Side-chain swaps in an antibody Fv designed against a bacterial PilZ domain-containing protein

Target sequence: MLKLQYTENGLFMERVSGSVETMVAQRTALVLRAGRSLHLQLGRASFLLPADMPTLAELEVLIWMEQSSQITICLVDLDTVEVSVAGIWVTEQVDAEDGIFLATTPIAIEALIEQLWQQAQKAISSTA

Starting Fv: VH: EVQLVQSGAEVKKPGESLKISCKGSGYKERIVLIGWVRQMPGKGLEWMGIILVSLSLTRYSPSFQGQVTISADKSISTAYLQWSSLKASDTAMYYCARQDINQRALDFWGQGTLVTVSS VL: DIQMTQSPSSLSASVGDRVTITCRASQSVNKYLNWYQQKPGKAPKLLIYAASNLQSGVPSRFSGSGSGTDFTLTISSLQPEDFATYYCQQSNTPPFTFGQGTKVEVK

Modelled complex:
Amino acid sequence: MLKLQYTENGLFMERVSGSVETMVAQRTALVLRAGRSLHLQLGRASFLLPADMPTLAELEVLIWMEQSSQITICLVDLDTVEVSVAGIWVTEQVDAEDGIFLATTPIAIEALIEQLWQQAQKAISSTA
Amino acid sequence: EVQLVQSGAEVKKPGESLKISCKGSGYKERIVLIGWVRQMPGKGLEWMGIILVSLSLTRYSPSFQGQVTISADKSISTAYLQWSSLKASDTAMYYCARQDINQRALDFWGQGTLVTVSS
Amino acid sequence: DIQMTQSPSSLSASVGDRVTITCRASQSVNKYLNWYQQKPGKAPKLLIYAASNLQSGVPSRFSGSGSGTDFTLTISSLQPEDFATYYCQQSNTPPFTFGQGTKVEVK
């Protein structure tokens, strides 16, 4: 699955092995040892990509082939698209600023989304 | 213009393996989708599956899942259809065709590969 | 899986006749319905894509209509080269299934 972590320093994205249930159970054990609790909510997470990325067209094709409503791509301006994914928000409190999101997407689409995100982040670093 | 050239006819015995090819040329688009279609003697067209060549990602018809393998080598613009163990019921004409993304249709077809499996 | 049913399975017609072939999907395919022509010993050829769009190089006597579940291919005036088998195919939802075919025969 894809794990998205929204922080004050930006979005961190990685592919993780295992199930949503396993990941939640492991995190619950850690949080409870620290005297805290978890909040789970079905929802969506989104992020921005450059509209001209080479492999974005492959993502659109895969979404079509899967007939997936779990992933959408919307043009937000001439140069930018918003990618939205379905999954589960995992936070330690209702108003937590540091949330984790666990996406529930097909494995092929996960790999491509992570690749696109990494490519977008690398391009920003190169122009800096 | 897009052209798809398939490998030649095959005569096989049950239990033998086989890999047939579909070589494409003249693509204007970077994204290439190749579908495979079976036509048994005197019968209609059956959609077998599709491959996104650049990523080697496949989607099979449930009727063919586990029965065949669709693969590609993008360095030589070639898609493949293969069997690990042929059956007499695999006797058919096999077509490859390019799926156009915008039209959502099979707009260029190979000439077909006749596979005959006789016991 | 979406099943595609063509009607009729075969028909006999004369040159100059108006020919109509129907295709019914078991559930909505929006407008993503294609028509192909196949002559004996030849690969299929795309005629119509997205229900009503004529493929480049296809004569204007061919037309398509419909959306959702019910689609029609029409040949306004049958020509000698139009005696063939015609297939519909949905391309909305994998697997991209074909209809069983309609054979258009002389007479």

Residues are numbered sequentially along each chain, not by an antibody scheme. Binder residues are marked heavy or light, and all others belong to the target. Nothing was measured: every structure and outcome here came from computational prediction.

The site was a mostly helical stretch from P54 to E66, together with the loop residue Q67 and the helical residues A108 and L112. It offered nonpolar side chains such as V61, L62, W64 and M65, flanked by the acidic E58 and E66. The first two heavy-chain binding loops lay mainly over E58, V61 and L62, while the third loop of each chain met W64. Each mutant was made from, and compared with, the best design so far, called the working design.

Mutant 1. Heavy R30N replaced a CDR-H1 arginine that rested against P54, hydrogen-bonded to its backbone and formed a salt bridge with E58. Swapping in asparagine left the Fv an about equally good binder in the prediction, and the starting design was retained. The mutant could not be placed reliably on the target, so its contacts were unknown. The result hinted that the salt bridge was dispensable.

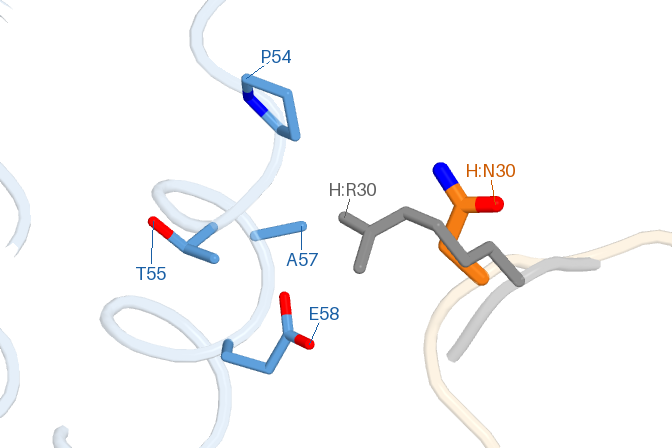
Heavy R30N, laid onto the earlier design's pose near P54 and E58, with the old side chain gray, the new one orange and target residues blue. Only one of the repeated predictions is pictured each time, with dashes for its possible hydrogen bonds; the description keeps to bonds found in a majority of the models.

Mutant 2. Heavy R30K kept the positive charge at the position facing P54 and E58. The binder bearing lysine was predicted to perform like the working design, and the swap was not kept. Its pose was also uncertain. Lysine can pair with glutamate, but it showed no evident advantage over neutral asparagine.

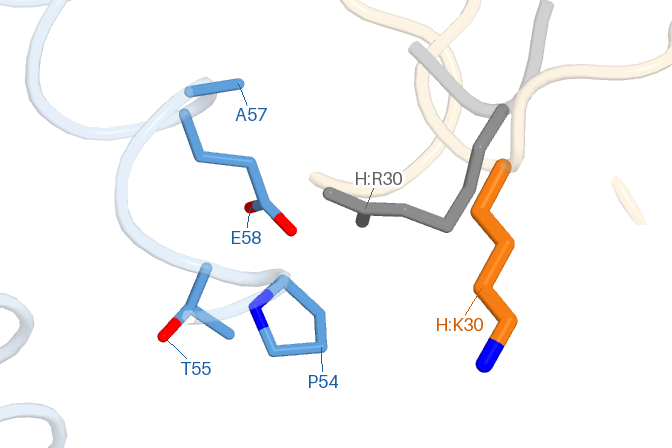
Heavy R30K beside target P54, T55, A57 and E58.

Mutant 3. Heavy R30W put a large aromatic ring in place of the same arginine. Modelled binding dropped, and the swap was discarded. No dependable pose emerged to explain the loss. Since asparagine had been tolerated, a bulky, rigid ring seemed a likelier cause than the missing charge.

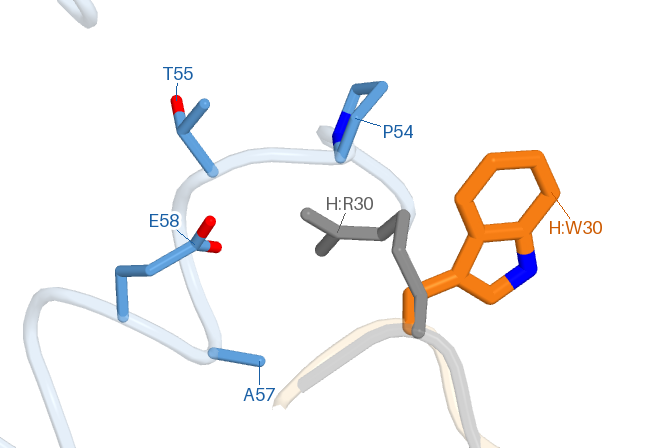
Heavy R30W, laid onto the earlier design's pose near target P54, A57 and E58.

Mutant 4. Light F96V shortened a CDR-L3 side chain that lay against W64. The swap left the Fv a far stronger predicted binder, and this mutant became the working design. Valine still touched W64, and heavy I50 now reached it too. Heavy L52 shifted from E58 to M65, and heavy L55 left E58 and L112 for L62. The smaller side chain may have let the tryptophan settle between the two chains, bringing the heavy leucines onto more nonpolar surface.

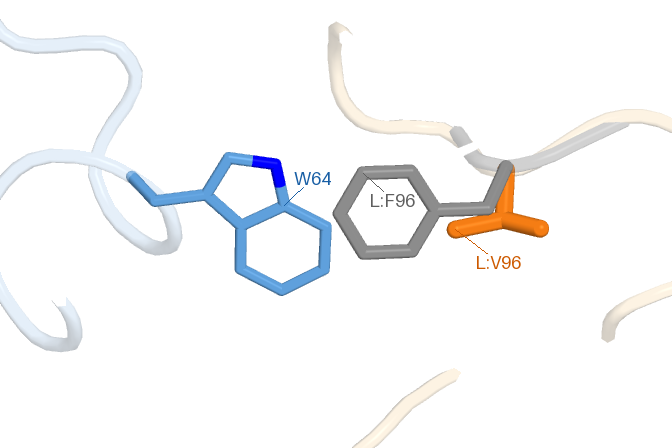
Light F96V at target W64, with the old binder laid onto the new pose.

Mutant 5. Light T93L exchanged a small polar residue in contact with Q67 for a larger nonpolar one. The binder bearing it performed like the working design in the model, so threonine stayed. Leucine only grazed W64 and Q67, and probably buried too little surface to matter.

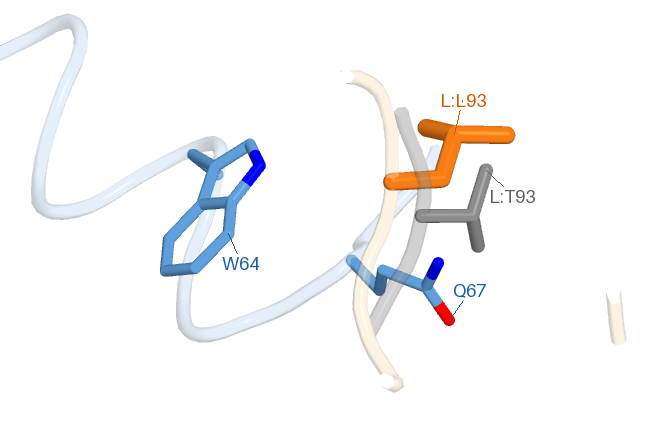
Light T93L beside target W64 and Q67.

Mutant 6. Heavy R104L removed the charge from a CDR-H3 residue that leaned on W64. Predicted binding held steady, and arginine was retained. Leucine made contact with the same tryptophan. Arginine can form a cation–π interaction with an indole ring, but plain hydrocarbon contact apparently served as well here.

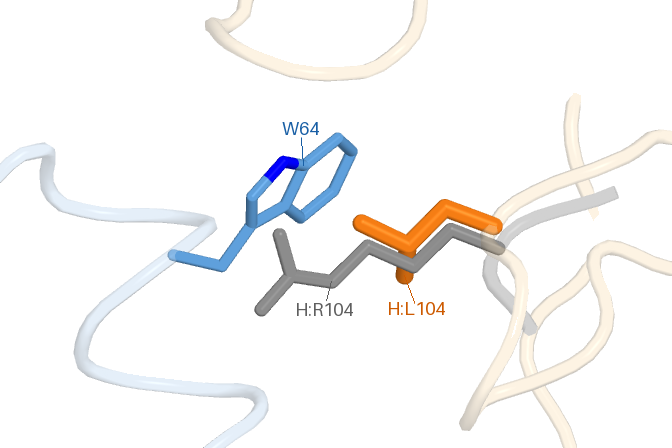
Heavy R104L against target W64.

Mutant 7. Light P94F replaced a proline that sat against W64 and Q67 and hydrogen-bonded to Q67 through its backbone. Swapping in phenylalanine gave a weaker predicted binder, which was set aside. Both the contact and the bond with Q67 survived, and heavy R59 gained a salt bridge with E66, but position 94 lost its contact with W64. The compact proline ring probably fitted the tryptophan better, and may also have held the loop in shape.

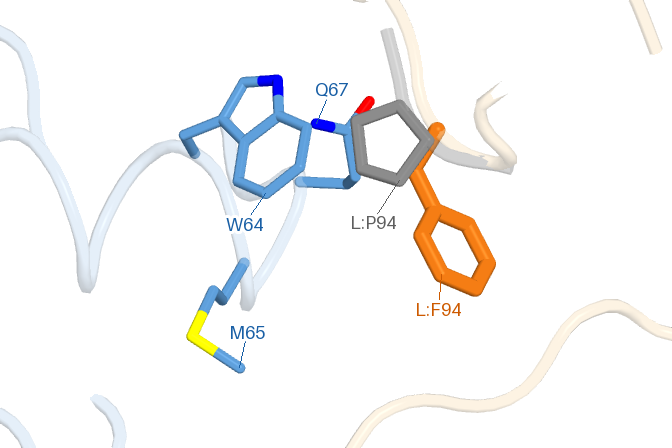
Light P94F near target W64, M65 and Q67.

Mutant 8. Heavy I31V trimmed one carbon from a CDR-H1 residue lying over A57 and E58. The binder bearing it was predicted to outperform the working design and took its place, now carrying light F96V and heavy I31V. Valine touched the same residues, while heavy L52 and L55 returned to E58 and gave up M65 and L62, respectively. A shorter side chain may have eased the fit against the helix, although the contacts did not clearly explain the gain.

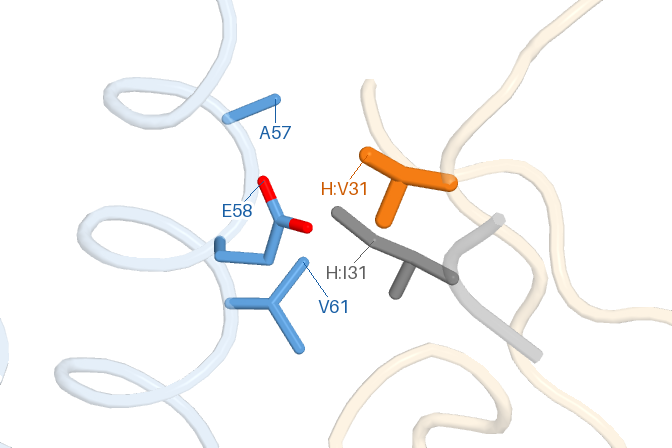
Heavy I31V beside target A57, E58 and V61.

Mutant 9. Heavy Q99M replaced a CDR-H3 glutamine that by then only brushed W64. Computed binding dropped, and the swap was rejected. Methionine made fuller contact with W64, but the backbone hydrogen bond from light P94 to Q67 disappeared. Pressing on the tryptophan from this side may have disturbed the fit of the light chain.

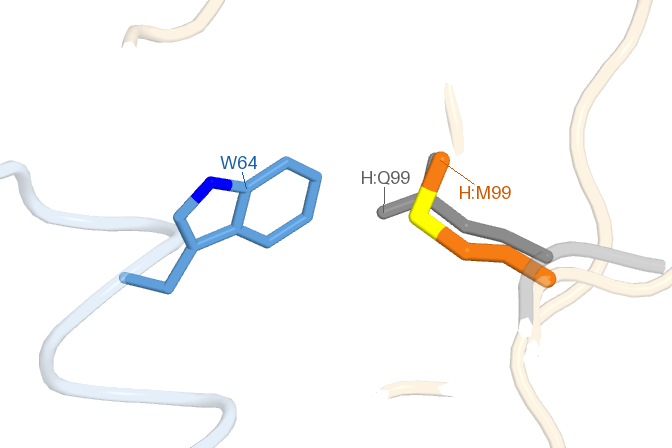
Heavy Q99M against target W64.

Mutant 10. Heavy T58S removed a methyl group from a CDR-H2 residue in marginal contact with M65. The swap left the Fv about as good a binder in the model and was not adopted. Serine was just as peripheral, which suggested that the methyl group contributed little.

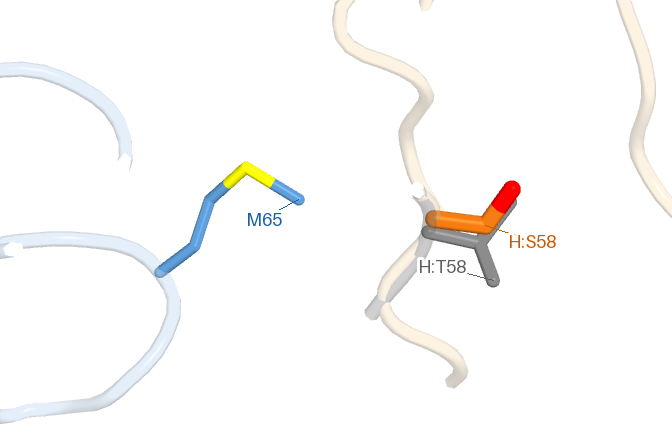
Heavy T58S near target M65.

Mutant 11. Heavy Q99L placed a branched nonpolar residue where glutamine skirted W64. The binder bearing it was predicted to underperform the working design, so glutamine stayed. Leucine and heavy I101 both engaged W64, but light P94 lost its contact with M65 and its backbone bond to Q67. Methionine had broken the same bond, supporting the inference that nonpolar contact gained here came at the light chain's expense.

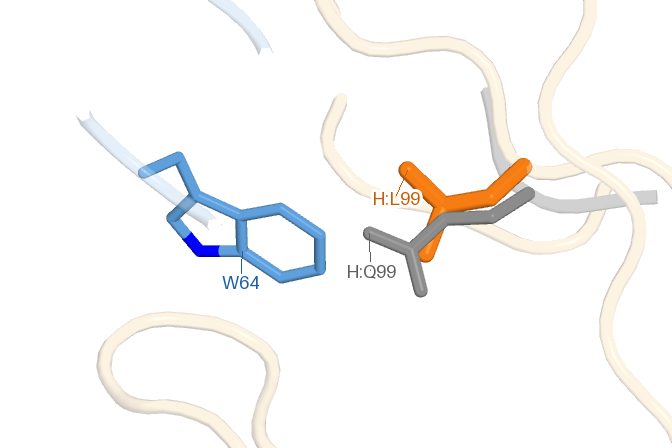
Heavy Q99L against target W64.

Mutant 12. Heavy I50L moved the branch point of a CDR-H2 side chain that bordered W64. Binding held steady in the model, and isoleucine was retained. Leucine reached M65 as well as W64, without evident benefit. Either aliphatic shape appeared adequate.

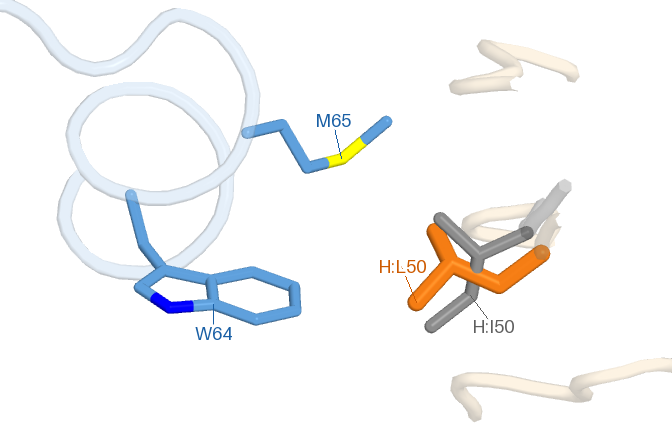
Heavy I50L beside target W64 and M65.

Mutant 13. Heavy R30T put a short polar residue in place of the arginine that engaged P54 and E58. Swapping in threonine left predicted binding about the same, and the swap was not kept. Threonine made no persistent contact with the target. Together with the asparagine and lysine results, this suggested that the arginine's interactions added little, perhaps because water competes for them at the rim of the site.

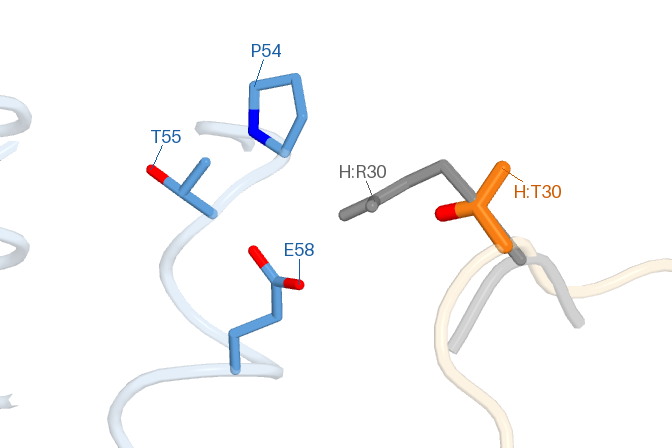
Heavy R30T near target P54, T55 and E58.

Mutant 14. Heavy L57H replaced a CDR-H2 leucine resting on L62. The binder bearing histidine outperformed the working design in the prediction, and the swap was carried forward. Histidine kept the L62 contact, reached M65 and hydrogen-bonded to E66, while heavy L55 regained L62. Its ring probably suited this boundary because it could cover nonpolar side chains and also offer a polar nitrogen to the glutamate.

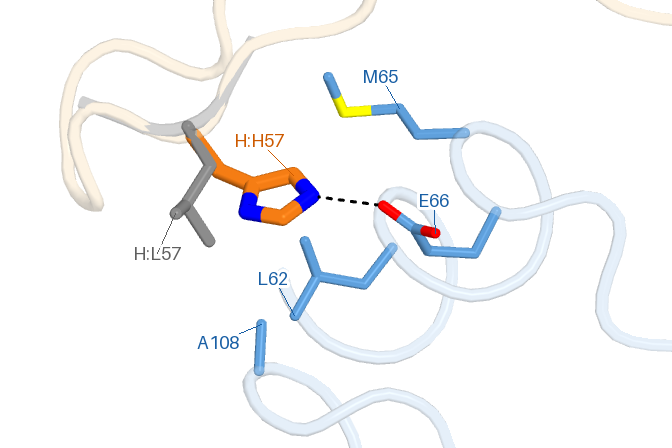
Heavy L57H among target L62, M65, E66 and A108.

The best design overall combined heavy I31V/L57H with light F96V. It was predicted to bind far better than the starting Fv, and its interface was modelled with confidence.

Final Fv: VH: EVQLVQSGAEVKKPGESLKISCKGSGYKERVVLIGWVRQMPGKGLEWMGIILVSLSHTRYSPSFQGQVTISADKSISTAYLQWSSLKASDTAMYYCARQDINQRALDFWGQGTLVTVSS VL: DIQMTQSPSSLSASVGDRVTITCRASQSVNKYLNWYQQKPGKAPKLLIYAASNLQSGVPSRFSGSGSGTDFTLTISSLQPEDFATYYCQQSNTPPVTFGQGTKVEVK

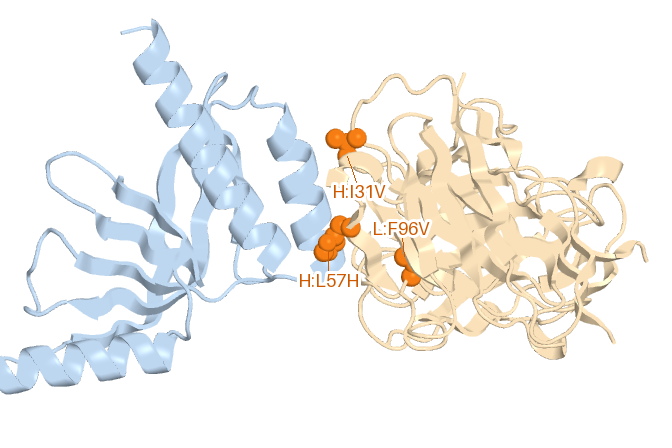
The final complex, with the target pale blue, the binder pale orange and the side chains that differ from the start shown as orange spheres.

The predictions favored a close but uncrowded fit around W64. Light V96, light P94, heavy I50 and heavy R104 surrounded it, and the backbones of light S91 and N92 hydrogen-bonded to it. The preferred residues were valine over phenylalanine at light 96 and proline over phenylalanine at light 94, while leucine was tolerated at heavy 50 and 104. Along the helix, aliphatic residues at heavy 33, 52, 55 and 101 covered V61, L62 and M65, and valine was favored over isoleucine at heavy 31.

At the polar margins, the predictions favored histidine at heavy 57, bridging the nonpolar patch and E66. Heavy S54 bonded to E58, and heavy R59 to Q67 and the M65 backbone, although neither position was varied. Heavy 30 accepted several polar residues, charged or not. The swaps to avoid were tryptophan at heavy 30, phenylalanine at light 94, and methionine or leucine in place of glutamine at heavy 99.